# Side-chain changes in an antibody against a Halobacteriovorax FHA domain protein

The target was an FHA domain-containing protein from Halobacteriovorax.

Target sequence: MICFEITDSSTPYILGSHTYKGNILTIGHSNSCTLIDPKSENLEMSLSKDKLYIENLRAGYFYKVNGKKISGKKVIAKGDVVNFSNITFTVLEFSYNHIDPITDIDNLYKKRIEESPELEEILSLIEKEFIHLEKIKYDEK

The binder was an antibody Fv, numbered sequentially along each chain.

Starting design: VH: QVQLVESGGNVVQPGRSLRLSCTASGFTSRNYTMHWVRQAPDKGLEWVAIIDSSNGKTFYADSVKGRFTISRDNSKDTLYLQMNSLRAEDTAVYYCAKLKYNTQYNLLEQVWGQGTTVTVSS VL: DIQMTQSPSTLSASVGDRVTITCRASQSVKALLAWYQQKPGKAPKLLIYKTSILQSGVPSRFSGSGSGTEFTLTISGLQPDDFATYYCQQLTTVYTFGQGTKVEIK

The site spanned target residues Glu5 to Lys39, mixing polar loops with nonpolar side chains such as Pro12, Leu15, Leu35 and Ile36. All structures and outcomes described here are a model's predictions, unverified by experiment. Binder residues are labelled heavy-chain or light-chain, and unlabelled residues belong to the target.

## Light-chain L91Y

Light-chain Leu91, in CDR-L3, only grazed Thr11 and Tyr13. Relative to the starting design, L91Y seemed to favor complex formation greatly, and it was kept.

The new ring packed against Tyr13, probably filling space that leucine had left open. Elsewhere, heavy-chain Lys100 gained a hydrogen bond to the Ser17 backbone, while light-chain Tyr49 and light-chain Tyr95 lost their Tyr13 contacts.

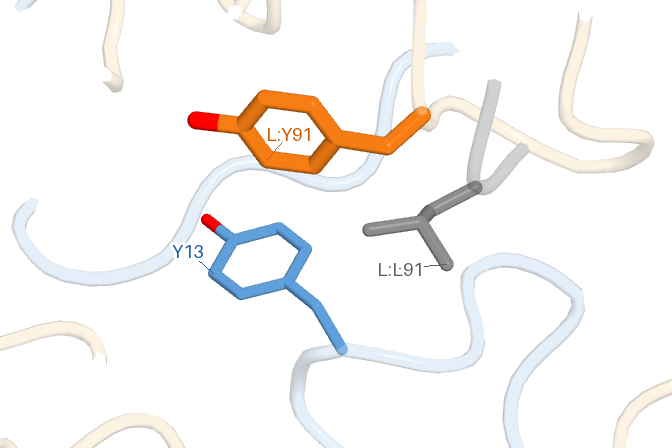
Light-chain L91Y beside Tyr13, with the old side chain gray, the new one orange and target residues blue. In every panel, a dashed line is a polar contact in that particular model; the discussion ignores those that don't recur across predictions.

## Heavy-chain Y105R

Heavy-chain Tyr105, in CDR-H3, brushed Lys21. Carrying Y105R, the antibody was predicted to be a much weaker binder than the best design so far.

The mutant could not be placed reliably on the target. So slight a contact hardly explains this, but the ring may have supported the loop's shape.

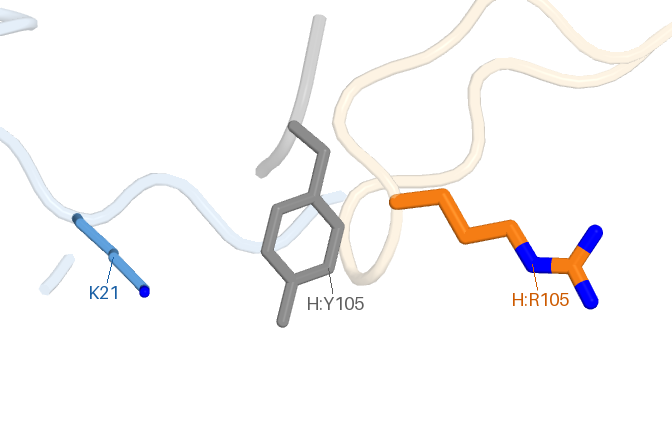
Heavy-chain Y105R near Lys21, laid onto the earlier pose.

## Light-chain K30G

Light-chain Lys30, in CDR-L1, lay against His29, Ile36 and Pro38. With K30G, the complex was expected to be far less stable.

No dependable binding position emerged. Glycine probably gave up that packing and also loosened the loop.

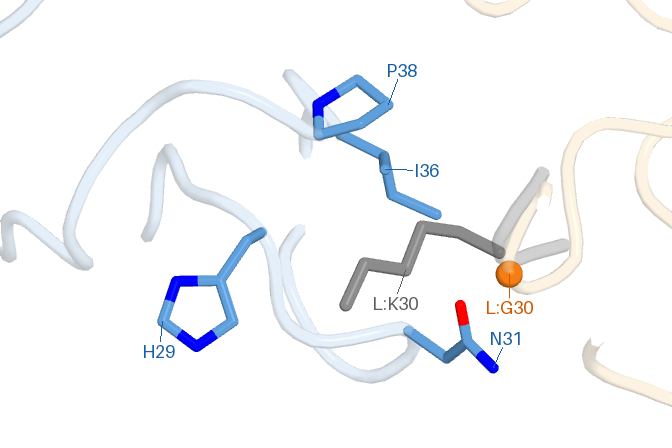
Light-chain K30G on the earlier pose, with target His29, Asn31, Ile36 and Pro38.

## Heavy-chain L99Q

Heavy-chain Leu99, in CDR-H3, had no steady contact with the target. The L99Q mutant's predicted affinity rose above that of the best design so far, and the change was kept.

Glutamine only skimmed Tyr13, so the contacts left the gain unexplained.

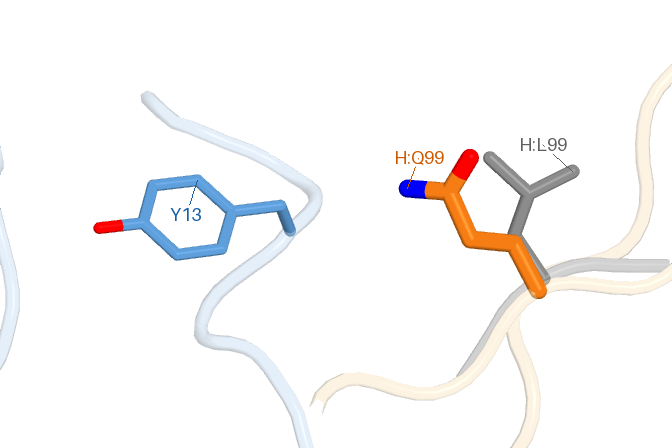
Heavy-chain L99Q near Tyr13.

## Light-chain Y95R

Light-chain Tyr95, in CDR-L3, rested on Pro12. By the model's reckoning, the Y95R mutant was a weaker binder than the best design so far.

Arginine lost Pro12 and scarcely reached Tyr13. Aromatic faces stack well against proline, and a flexible, charged side chain was probably a poor substitute.

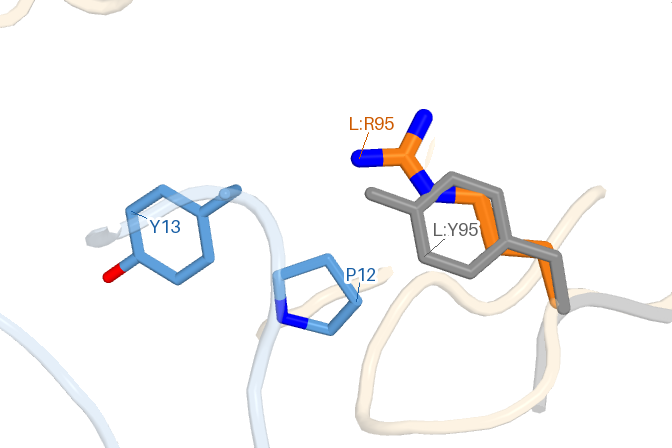
Light-chain Y95R with Pro12 and Tyr13.

## Light-chain A31F

Light-chain Ala31, in CDR-L1, touched target Asn31 and hydrogen-bonded to it through its own backbone. Relative to the best design so far, A31F seemed to disfavor complex formation strongly.

Phenylalanine kept the packing, lacked the hydrogen bond and found no new partner. Its rigid ring may have been too bulky here.

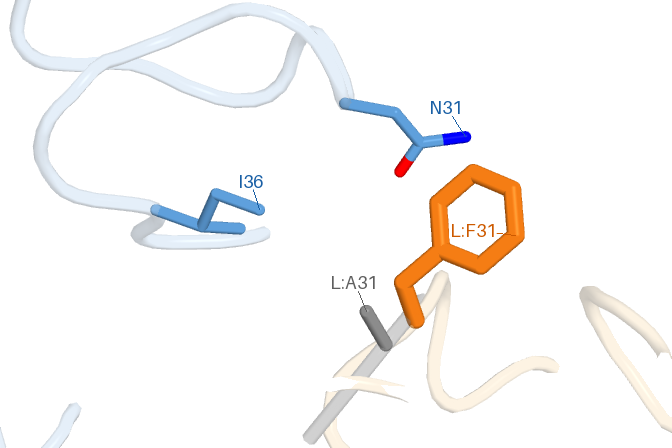
Light-chain A31F with target Asn31 and Ile36.

## Heavy-chain Y101I

Heavy-chain Tyr101, in CDR-H3, bridged Tyr13 and Leu35. Carrying Y101I, the antibody was predicted to bind more weakly than the best design so far.

Isoleucine retained only Tyr13. The shorter, beta-branched side chain probably covered too little of this patch.

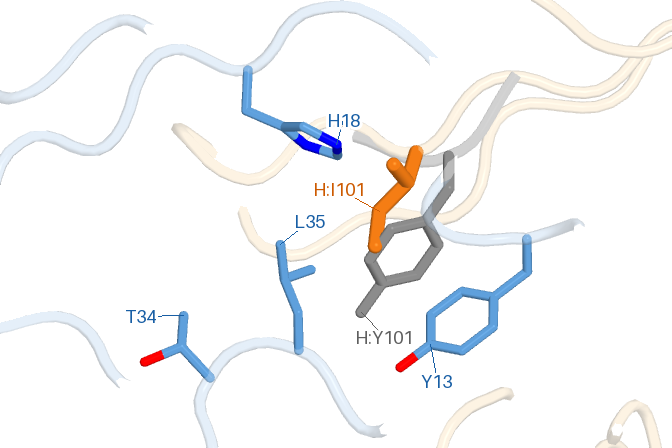
Heavy-chain Y101I with Tyr13, His18, Thr34 and Leu35.

## Heavy-chain D52N and T103D with light-chain Y91I

Heavy-chain Asp52 touched Leu15, and light-chain Tyr91 touched Tyr13. Heavy-chain Thr103 packed against His18 and Leu35, hydrogen-bonding to the histidine. With D52N, T103D and Y91I together, the complex was expected to be far less stable.

The asparagine kept Leu15, the aspartate held His18 but traded Leu35 for Thr19, and the isoleucine merely grazed Thr11 and Tyr13. Losing the ring or putting a charge near Leu35 may have hurt, but neither change was tested alone.

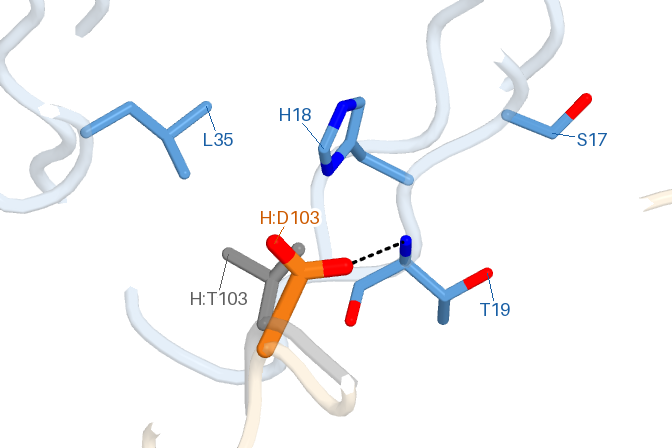
Heavy-chain T103D with Ser17, His18, Thr19 and Leu35, the old binder laid onto the new pose.

## Light-chain A31I

Light-chain Ala31 still contacted only target Asn31. The A31I mutant's computed affinity rose above that of the best design so far, and the change was kept.

Isoleucine packed against both target Asn31 and Ile36, and light-chain Ser67 gained a hydrogen bond to that asparagine. The backbone hydrogen bond disappeared, as it had with phenylalanine, so shape probably separated the two: a compact, branched side chain fitted against Ile36 where a ring did not.

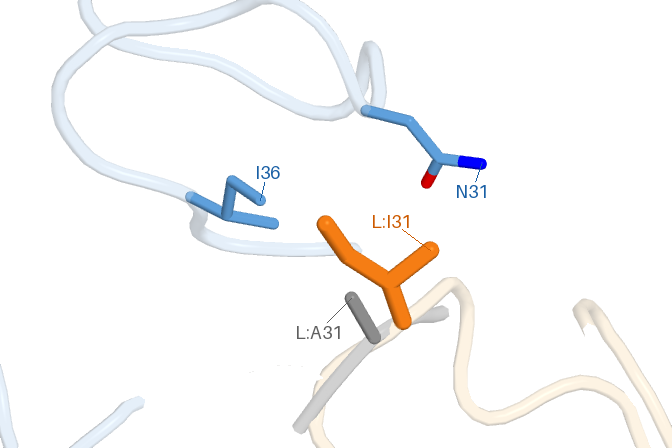
Light-chain A31I with target Asn31 and Ile36.

## Heavy-chain N31D, S54T and T103V

Heavy-chain Asn31 lay against Gly16 and Ser17, hydrogen-bonding to the latter's backbone. Heavy-chain Ser54 hydrogen-bonded to Glu5, and heavy-chain Thr103 held His18 and Leu35. By the model's reckoning, the mutant with N31D, S54T and T103V was a stronger binder than the best design so far, and all three changes were kept.

The aspartate added a second hydrogen bond to Ser17, while the new threonine lost the bond to Glu5. Valine gave up the His18 hydrogen bond but nestled among His18, Tyr20 and Leu35. Either the extra bond or the nonpolar packing could have driven the gain.

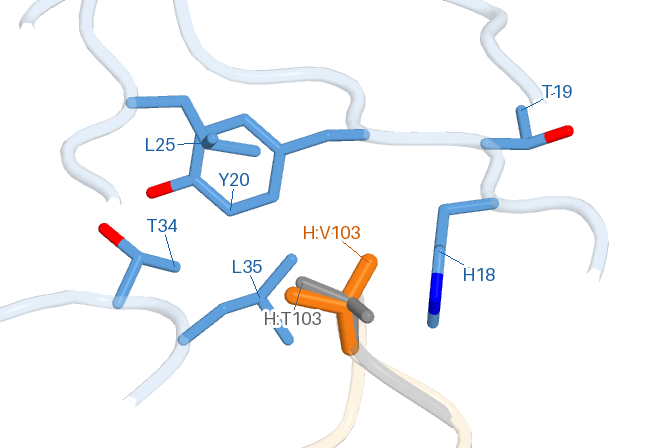
Heavy-chain T103V with nearby residues including His18, Tyr20 and Leu35.

## Light-chain L32K

Light-chain Leu32, in CDR-L1, sat among Tyr13, Ile36 and Pro38. With L32K, the complex was expected to be far less stable.

The model found no convincing arrangement for this mutant. Burying a charge in that hydrophobic cluster was probably too costly.

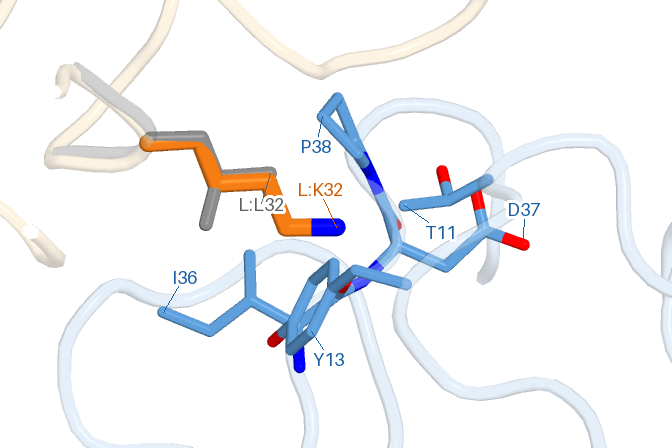
Light-chain L32K on the earlier pose, with Thr11, Tyr13, Ile36, Asp37 and Pro38.

## Heavy-chain Y101L with light-chain K50R and Y91F

Heavy-chain Tyr101 touched Tyr13 and Leu35, light-chain Lys50 brushed Tyr13 and Thr34, and light-chain Tyr91 rested on Tyr13. Relative to the best design so far, Y101L, K50R and Y91F together seemed to leave complex formation about the same, and they were not kept.

Leucine packed against Tyr13, Ile14 and His18. Arginine reached Ile36 and hydrogen-bonded to the Cys33 and Thr34 backbones. Phenylalanine retained Tyr13, suggesting that the ring mattered more than the hydroxyl, although gains and losses may have cancelled.

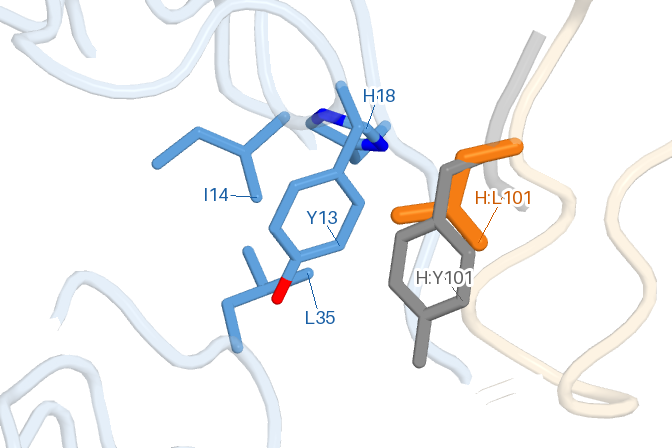
Heavy-chain Y101L with Tyr13, Ile14, His18 and Leu35, the old binder laid onto the new pose.

## Light-chain K50E

Light-chain Lys50, in CDR-L2, made only glancing contact with Tyr13 and Thr34. Carrying K50E, the antibody was predicted to bind about as well as the best design so far, and lysine stayed.

Glutamate just reached Ile36. Tolerance of a reversed charge suggested that this position contributed little.

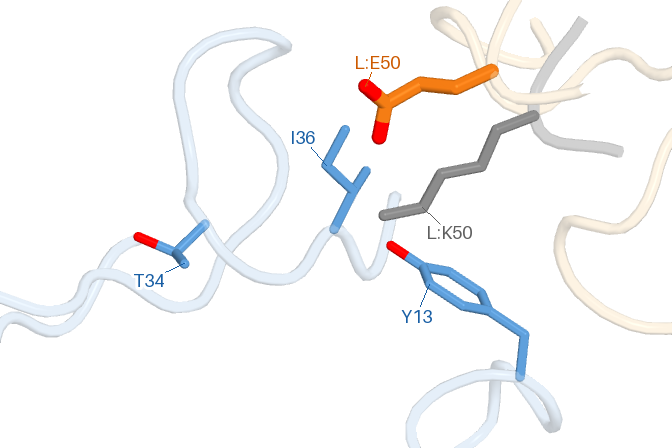
Light-chain K50E with Tyr13, Thr34 and Ile36.

## Light-chain Y95R on the updated design

Light-chain Tyr95 still lay against Pro12. The Y95R mutant's predicted affinity sank below that of the best design so far.

Arginine again exchanged Pro12 for a faint touch on Tyr13. The intervening changes had apparently not relieved the need for that packing.

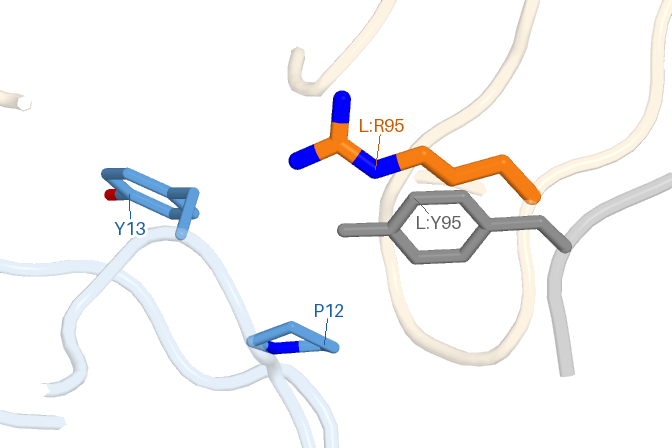
Light-chain Y95R beside Pro12 and Tyr13.

## The resulting design

The best design overall combined light-chain L91Y and A31I with heavy-chain L99Q, N31D, S54T and T103V. It was predicted to bind far better than the start, with a confidently modelled interface.

Final design: VH: QVQLVESGGNVVQPGRSLRLSCTASGFTSRDYTMHWVRQAPDKGLEWVAIIDSTNGKTFYADSVKGRFTISRDNSKDTLYLQMNSLRAEDTAVYYCAKQKYNVQYNLLEQVWGQGTTVTVSS VL: DIQMTQSPSTLSASVGDRVTITCRASQSVKILLAWYQQKPGKAPKLLIYKTSILQSGVPSRFSGSGSGTEFTLTISGLQPDDFATYYCQQYTTVYTFGQGTKVEIK

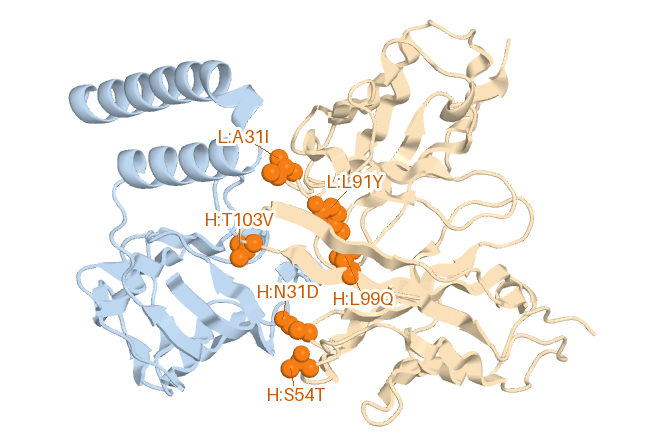
The whole final complex, with the target pale blue, the binder pale orange and changed side chains as orange spheres.

## What this target wants from a binder

The predictions favored aromatic and nonpolar cover around Pro12 and Tyr13: rings at light-chain 91 and 95, tyrosine over isoleucine at heavy-chain 101, and leucine at light-chain 32. Near Ile36 and Pro38, they favored a long side chain at light-chain 30 and isoleucine at light-chain 31.

Heavy-chain Val103 against Tyr20 and Leu35, and heavy-chain Asp31 bonded to Ser17, were favored only as part of a group of changes. Heavy-chain Gln99 and heavy-chain Tyr105 were preferred despite little direct contact.

The predictions argued against lysine at light-chain 32, arginine at light-chain 95 or heavy-chain 105, glycine at light-chain 30, and a bulky ring at light-chain 31.